The surface this antibody covers is largely greasy and aromatic: the end of a strand running into the target's C-terminal tail, flanked by helix positions that offer polar and charged groups. The target is a DUF2493 domain-containing protein from Bacteria, and the sequence used may be one domain of it. Nothing here was tested at the bench; structures and binding effects alike are a model's predictions.

Target sequence: MKVIIAGSRTIADYNIVKNAIKQSGWLDEITIIVSGGARGVDQLALKFAEDYNITTTVFHPDWKKYRKGAGYKRNVEMANYGDRLIAIQRNFSKGTDHMIETMLKMNKKVFLNQFVWF

Starting antibody, heavy chain (H:) then light chain (L:): VH: QVQLVQSGAEVKKPGASVKVSCKASGYTFTDSPINWVRQATGQGLEWMGGMYIDDGITGYAQKFQGRVTMTTNTAISTAYMELSSLRSEDTAVYYCVREDLLIVYYKNYYRLDPWGQGTLVTVSS VL: QSVLTQPPSASGTPGQRVTISCSGSSSISDKVGVSWYQQLPGTAPKLLIYSNNNRPSGVPDRFSGSKSGTSASLAIGGLQSEDEADYYCAALDMSGKPRRVFGGGTRLTVL

Backbone model:
Amino acid sequence: MKVIIAGSRTIADYNIVKNAIKQSGWLDEITIIVSGGARGVDQLALKFAEDYNITTTVFHPDWKKYRKGAGYKRNVEMANYGDRLIAIQRNFSKGTDHMIETMLKMNKKVFLNQFVWF
Amino acid sequence: QVQLVQSGAEVKKPGASVKVSCKASGYTFTDSPINWVRQATGQGLEWMGGMYIDDGITGYAQKFQGRVTMTTNTAISTAYMELSSLRSEDTAVYYCVREDLLIVYYKNYYRLDPWGQGTLVTVSS
Amino acid sequence: QSVLTQPPSASGTPGQRVTISCSGSSSISDKVGVSWYQQLPGTAPKLLIYSNNNRPSGVPDRFSGSKSGTSASLAIGGLQSEDEADYYCAALDMSGKPRRVFGGGTRLTVL
């Protein structure tokens, strides 16, 4: 099962990402972790894959071709490739909203941990 | 039958600390944050702080920063609020409440439900 | 200084319709909107309305909510003596770090 792990660039705590993967109940079914390569959740997902010896596929935005919309185009490419999404969102981050919306429009399962910090 | 049940009333002297418990049942305790809200006699509701339980992320209102500590024991589905250096103006009913907050493109809400029954803390003179 | 402003009191007679206002600033989140809580004397608050106008199961349909701009309103139709309570609005203030805020409360008297 190819699982996209995406979320806010402002999340730096590895335990938040580890907890979300465990809480999804999908850990034993993951064969590939799919990441957008950005800082925050995306990089922590790659660290998790390294620590757990899981194959990764990374989708970088094509800034040369798409400029401002490259992040959203990358999210669509990931959604086409991956089977499910684990999303970890802080304070309504728009990139995470787009990733979630894209997966749900394709009828693909999403597990969401959301934080509106105090 | 989602329920929050709080510990009993307390009488304290100025300068003491109080620790109020809040036991959850009827839902998965770690799935939702717990907030603490107090109400002095004849006054309005005052938000004190909250905690994302599974991650241990806390936040406190500025007024209580340095005096309040929020903790949990997940094995018994119980949240705690401890307030130190008590003063007479801390005399109030203290409520725990489950926060249910979601903001995604297709579903948005913020609601506090259920509330505990409240715990009266009296700081004696 | 409350971010959400409510009138301190309201009154009506049985069978009438009463409204309670809750005025906020532009920093109040429009996405989640306003929630309303009823507090009967000597009891904990109870959720009445969330997301401006949604009624949870078990709340009578004579309770309704609305929002226009930065002002929200709770309406109670067919007023009954058991509606005598304090009413609070609540919201998220997004002017910096998200803050959970309550209005000052409105004491409703049924005459």
């Amino acid at each position: 099962m190819k699982v996209i792990i995406a979320g806010s660039r402002t999340i730096a705590d590895y335990n938040i990402v580890k907890n979300a993967i465990k809480q999804s109940g999908w850990l034993d079914e993951i064969t590939i972790i799919v990441s957008g390569g950005a800082r925050g959740v995306d990089q922590l997902a790659l660290k998790f894959a390294e620590d757990y010896n899981i194959t990764t596929t990374v989708f970088h935005p094509d800034w040369k071709k798409y400029r401002k919309g490259a992040g959203y185009k990358r999210n669509v490419e990931m959604a086409n490739y991956g089977d499910r999404l684990i999303a970890i969102q802080r304070n309504f981050s728009k990139g995470t909203d787009h990733m979630i919306e894209t997966m749900l429009k394709m009828n693909k399962k999403v597990f969401l941990n959301q934080f509106v910090w105090f | 039958q989602v329920q929050l049940v709080q510990s009993g009333a307390e009488v304290k002297k100025p300068g003491a600390s109080v620790k109020v418990s809040c036991k959850a049942s009827g839902y998965t305790f770690t799935d939702s944050p717990i907030n603490w809200v107090r109400q002095a006699t004849g006054q309005g509701l005052e938000w004190m702080g909250g905690m994302y339980i599974d991650d241990g992320i806390t936040g406190y209102a500025q007024k209580f920063q340095g005096r309040v500590t929020m903790t949990t024991n997940t094995a018994i589905s119980t949240a705690y609020m401890e307030l130190s250096s008590l003063r007479s103006e801390d005399t109030a009913v203290y409520y725990c409440v489950r926060e249910d907050l979601l903001i995604v493109y297709y579903k948005n809400y913020y609601r506090l439900d259920p509330w505990g029954q409240g715990t009266l803390v009296t700081v004696s003179s | 200084q409350s971010v959400l402003t409510q009138p301190p009191s309201a009154s009506g007679t049985p069978g009438q319709r009463v409204t309670i206002s809750c005025s906020g600033s532009s920093s109040i989140s429009d996405k989640v909107g306003v929630s309303w809580y009823q507090q009967l004397p000597g009891t904990a608050p109870k959720l009445l309305i969330y997301s401006n106008n949604n009624r949870p199961s078990g709340v009578p349909d004579r309770f309704s909510g609305s929002k226009s701009g930065t002002s929200a309103s709770l309406a109670i139709g067919g007023l009954q003596s058991e509606d005598e309570a304090d009413y609070y609005c609540a919201a998220l203030d997004m002017s910096g770090k998200p803050r959970r805020v309550f209005g000052g409360g409105t004491r409703l008297t049924v005459l």

Numbering runs sequentially along each chain. Binder residues carry the prefix H: or L:, and target residues carry none.

In the starting model, H:Y52 packs on F115, V116 and F118, and its side chain hydrogen-bonds to the backbone of V116. H:I57 packs on I16, F115 and W117. H:I103, L:L92 and L:M94 lie against F92, while H:Y105 and H:Y106 reach L104. At the polar edge, H:D54 hydrogen-bonds to Q23 and L:K31 forms a salt bridge with D97. This antibody is the first reference, and each variant is compared with the best design so far.

The first variant carries H:D54->G, in CDR-H2. It is predicted to bind more tightly than the reference and replaces it. The aspartate's hydrogen bond to Q23 disappears, and the backbone of H:G54 bonds to N19 instead. One polar contact is traded for another, so the gain may come from removing a negative charge that this spot doesn't need.

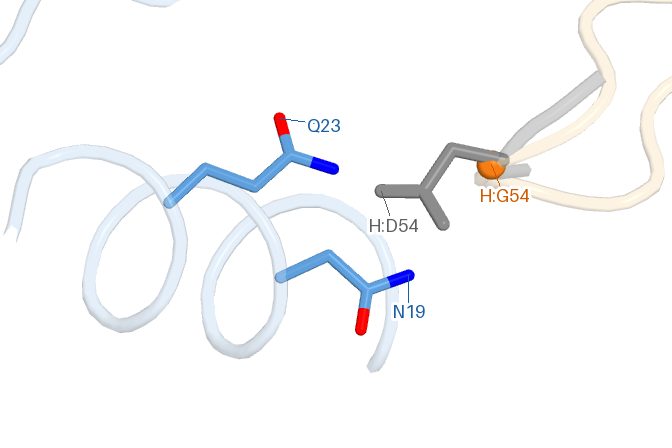
H:D54->G beside target residues N19 and Q23, with the old side chain in gray, the new one in orange and the target in blue. Each close-up shows one of several predicted models, with close polar atoms joined by dashes; the discussion ignores those that don't recur across predictions.

Next come H:Y52->E + H:I103->D, which put acids in CDR-H2 and CDR-H3. The pair is predicted to weaken binding severely, and the reference stays. H:Y52 had covered F115, V116 and F118, while H:I103 had packed on F92 and bonded through its backbone to Q114. The model settles on no reliable placement for the variant, so its new contacts can't be read. Charged groups facing a greasy surface are a likely cause, but the two substitutions can't be separated.

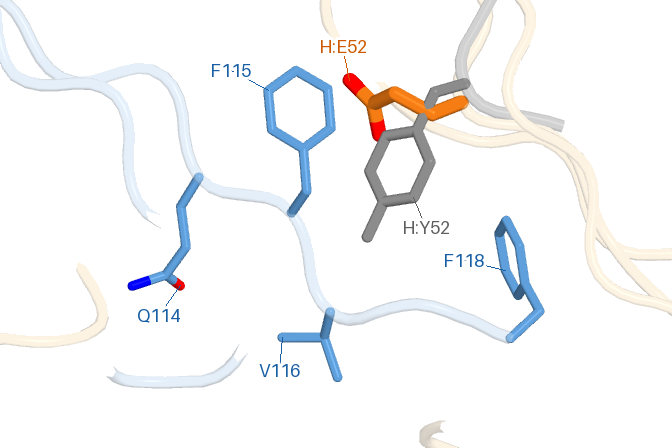
H:Y52->E near Q114, F115, V116 and F118, with the variant laid onto the earlier design's pose.

H:D55->Q changes the neighboring CDR-H2 position to a longer, uncharged side chain. It underperforms the reference in silico and is not kept. H:D55 had packed on I16 and F115; H:Q55 keeps only I16. The binder also shifts, and H:I57 loses its own contact with I16. The extra length may be what disturbs this closely packed patch.

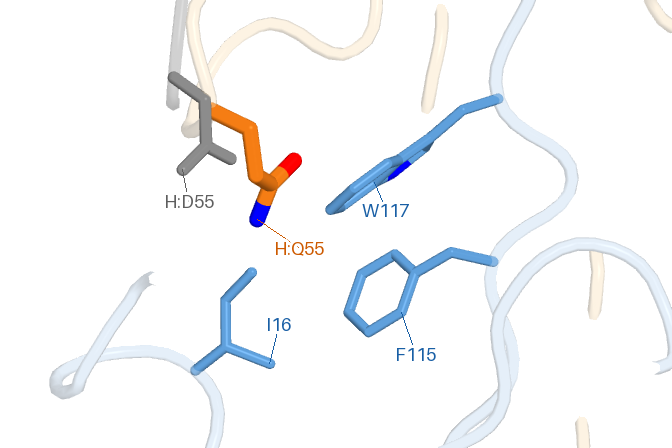
H:D55->Q near I16, F115 and W117, with the old binder laid onto the new pose.

H:E99->S shortens a charged side chain in CDR-H3. The calculation strongly disfavors it, and the reference is unchanged. In the reference, H:E99 only grazes F118, and the variant has no dependable pose to compare. The contacts seen here don't account for so large a predicted loss.

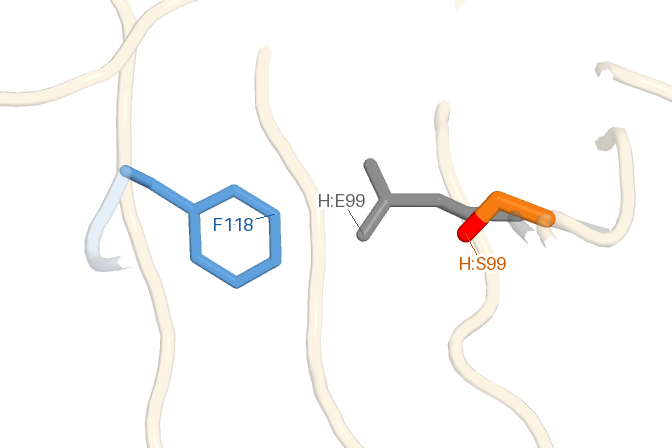
H:E99->S near F118, with the variant laid onto the earlier design's pose.

H:Y52->F returns to the CDR-H2 tyrosine and removes just its hydroxyl. Predicted affinity drops sharply, and the variant is set aside. The aromatic ring is still there, but phenylalanine can't make the side-chain hydrogen bond to the V116 backbone. That missing bond is the likeliest reason, although the variant's own pose is too uncertain to confirm it.

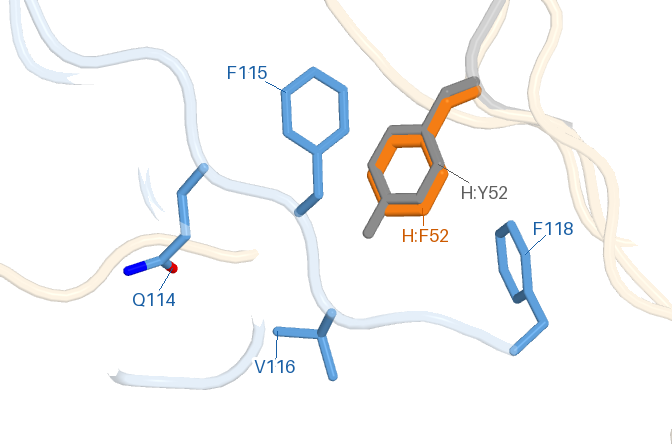
H:Y52->F near Q114, F115, V116 and F118, with the variant laid onto the earlier design's pose.

The next variant combines H:G54->N + L:R100->F, in CDR-H2 and CDR-L3. It outperforms the reference in silico and becomes the new one. The H:N54 side chain hydrogen-bonds to Q23, replacing the glycine's backbone bond to N19. L:R100 had bonded to the backbone of V116 and W117 and packed on F118; L:F100 packs on W117 instead. H:D31 now bonds to Q23, H:N35 bonds to W117, and H:Y52 adds a bond to the W117 backbone. An uncharged polar group by Q23 and an aromatic ring by W117 both make chemical sense, but the pair shares the credit.

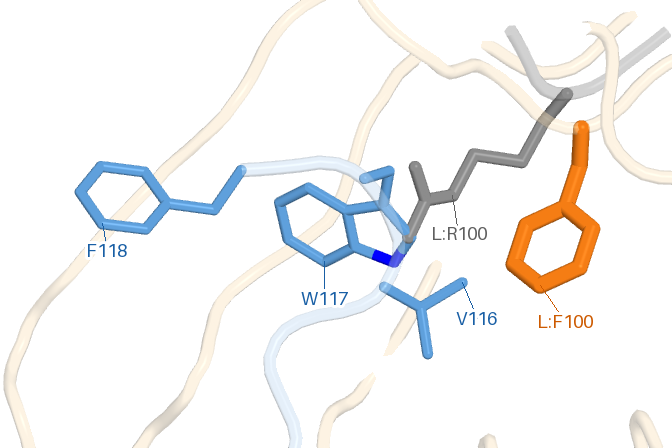
L:R100->F near V116, W117 and F118.

H:Y52->W + L:L92->A enlarges one side chain and trims another. Together they are predicted to bind far more weakly, so the reference stands. H:Y52 had packed on F115, W117 and F118 while bonding to the backbone of V116 and W117; L:L92 had packed on F92 and V116. No trustworthy pose emerges. Tryptophan is aromatic but lacks tyrosine's hydroxyl, and alanine offers less greasy surface, so either change could contribute.

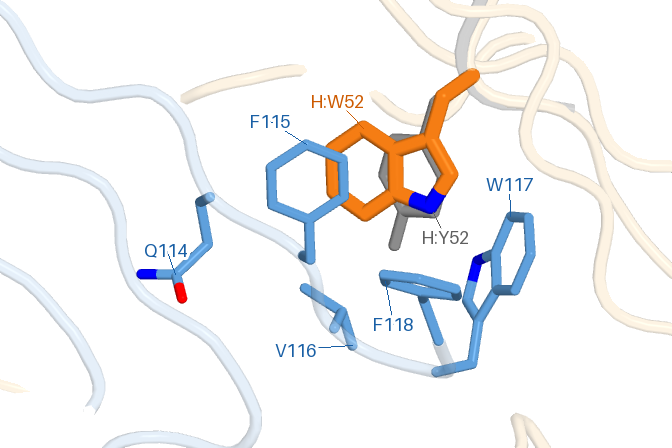
H:Y52->W near Q114, F115, V116, W117 and F118, with the variant laid onto the earlier design's pose.

H:D31->K + H:G50->D reverses a charge in CDR-H1 and introduces one in CDR-H2. The calculation disfavors the pair by a wide margin, and neither is carried forward. H:D31 had hydrogen-bonded to Q23, and H:G50 had sat lightly against W117. The new contacts can't be read with confidence. An acid beside W117 looks unfavorable, but the lysine may be equally to blame.

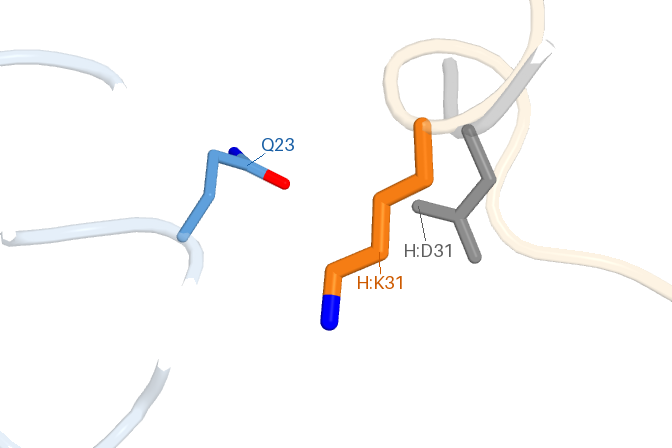
H:D31->K near Q23.

H:Y52->R puts a long, positively charged side chain in place of the tyrosine. It is predicted to weaken binding greatly, leaving the reference as it was. Arginine can form hydrogen bonds, but it has no aromatic ring to set against F115, W117 and F118. That loss is a plausible reason, though the model gives no firm pose for the variant.

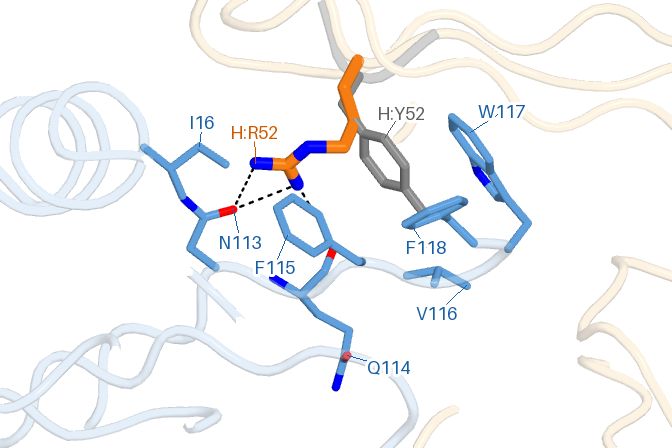
H:Y52->R near I16, N113, Q114, F115, V116, W117 and F118.

H:N35->D + H:Y52->N alters CDR-H1 and CDR-H2 together. Predicted affinity falls steeply, and the reference holds. H:N35 had hydrogen-bonded to W117, and H:Y52 had supplied its aromatic packing and backbone bonds. Asparagine is polar but small and has no ring, which probably hurts. The part played by H:D35 is unknown, since the pose is unreliable.

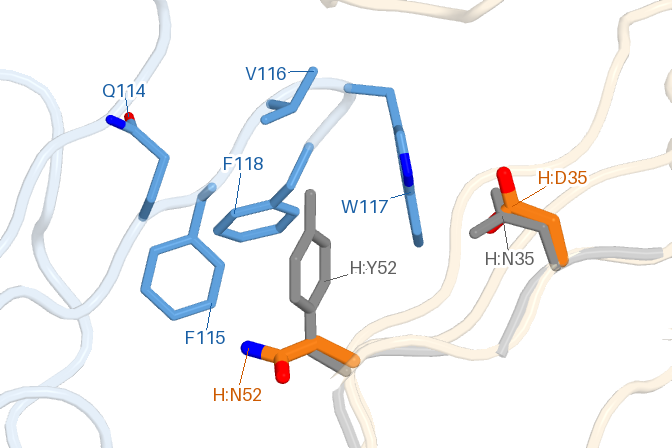
H:Y52->N and H:N35->D near Q114, F115, V116, W117 and F118, with the variant laid onto the earlier design's pose.

H:N108->L swaps a polar side chain in CDR-H3 for a greasy one. The calculation favors it, and it joins the reference. H:N108 had made only slight contact with L112 and Q114, whereas H:L108 packs on L112. H:I103 moves its packing from L112 to L104. Matching a greasy side chain to a leucine is the simplest explanation.

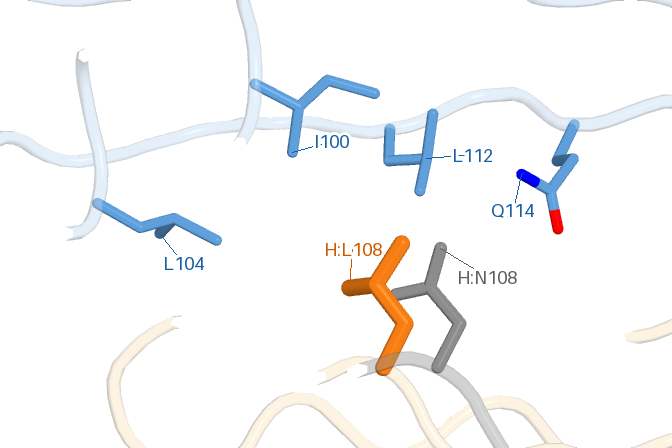
H:N108->L near I100, L104, L112 and Q114.

H:Y110->F + L:K97->R removes a hydroxyl in CDR-H3 and exchanges one positive side chain for another in CDR-L3. The variant is predicted to bind more weakly, and the reference remains. H:Y110 had packed on F92, Q114 and V116 and hydrogen-bonded to Q114; H:F110 keeps only V116. L:K97 had brushed W117, and L:R97 finds no steady partner. H:Y106 also loses E101, and L:L92 loses F92. The missing hydroxyl is a reasonable suspect, but the arginine can't be excluded.

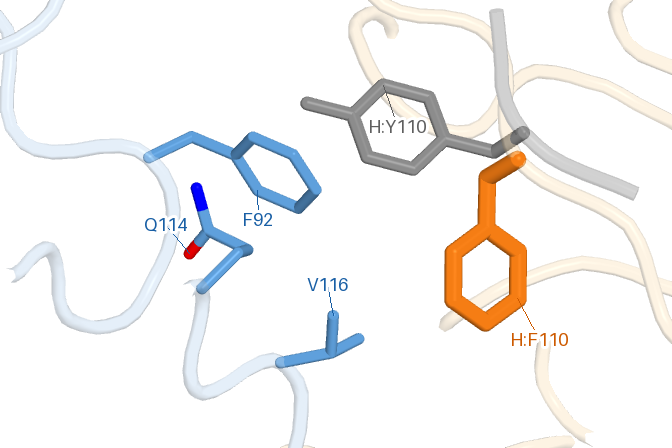
H:Y110->F near F92, Q114 and V116.

L:L92->N replaces a greasy CDR-L3 side chain with a polar one of similar size. It is predicted to weaken binding severely and is dropped. L:L92 had packed on F92 and V116; L:N92 has only a marginal contact with V116. L:M94 gains N91, but H:N35 loses its bond to W117, H:Y106 loses E101 and H:Y110 loses its bond to Q114. A polar group probably suits this greasy pocket poorly.

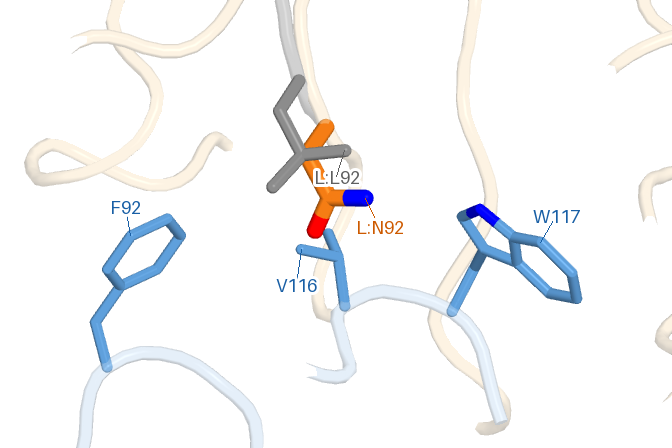
L:L92->N near F92, V116 and W117.

H:G50->M places a large, flexible side chain where CDR-H2 had almost none. Binding is predicted to be much weaker, and the reference keeps its glycine. H:M50 does pack on W117, and L:P98 gains V116. Yet H:N35 loses its bond to W117, H:Y52 its packing on F118, and H:Y110 its bond to Q114. The added bulk probably crowds out better contacts.

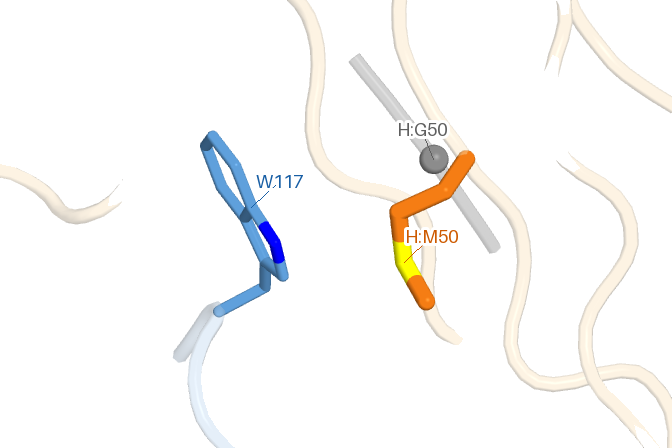
H:G50->M near W117.

The best design therefore carries H:D54->N, L:R100->F and H:N108->L relative to the start, and it is predicted to bind far more tightly than the starting antibody.

Best design, heavy chain then light chain: VH: QVQLVQSGAEVKKPGASVKVSCKASGYTFTDSPINWVRQATGQGLEWMGGMYINDGITGYAQKFQGRVTMTTNTAISTAYMELSSLRSEDTAVYYCVREDLLIVYYKLYYRLDPWGQGTLVTVSS VL: QSVLTQPPSASGTPGQRVTISCSGSSSISDKVGVSWYQQLPGTAPKLLIYSNNNRPSGVPDRFSGSKSGTSASLAIGGLQSEDEADYYCAALDMSGKPRFVFGGGTRLTVL

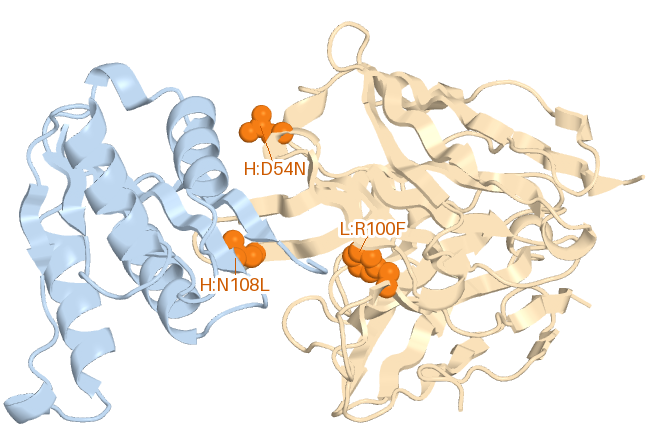
The whole complex, with the target in pale blue, the binder in pale orange and the side chains that differ from the start as orange spheres.

For this target, the predictions favor a binder built around its aromatic tail. H:Y52 is the clearest anchor: it needs both a ring for F115, W117 and F118 and a hydroxyl for the backbone of V116 and W117, and none of the five replacements tried, alone or paired, keeps both. Close by, H:G50 should stay small. L:92 wants a greasy side chain against F92 and V116, and H:108 wants one against L112.

At the polar edge, H:54 does better without a negative charge; asparagine suits Q23, though its benefit was seen only alongside L:F100, which packs on W117. H:D55 and H:E99 are best kept, the latter now hydrogen-bonding to W117 in the model. Keeping H:D31, H:N35, H:I103 and H:Y110 is also sensible, but more tentative, because each was changed only together with another residue. Above all, avoid putting charge or bulk against the tail merely to gain a contact: one new contact can cost several others.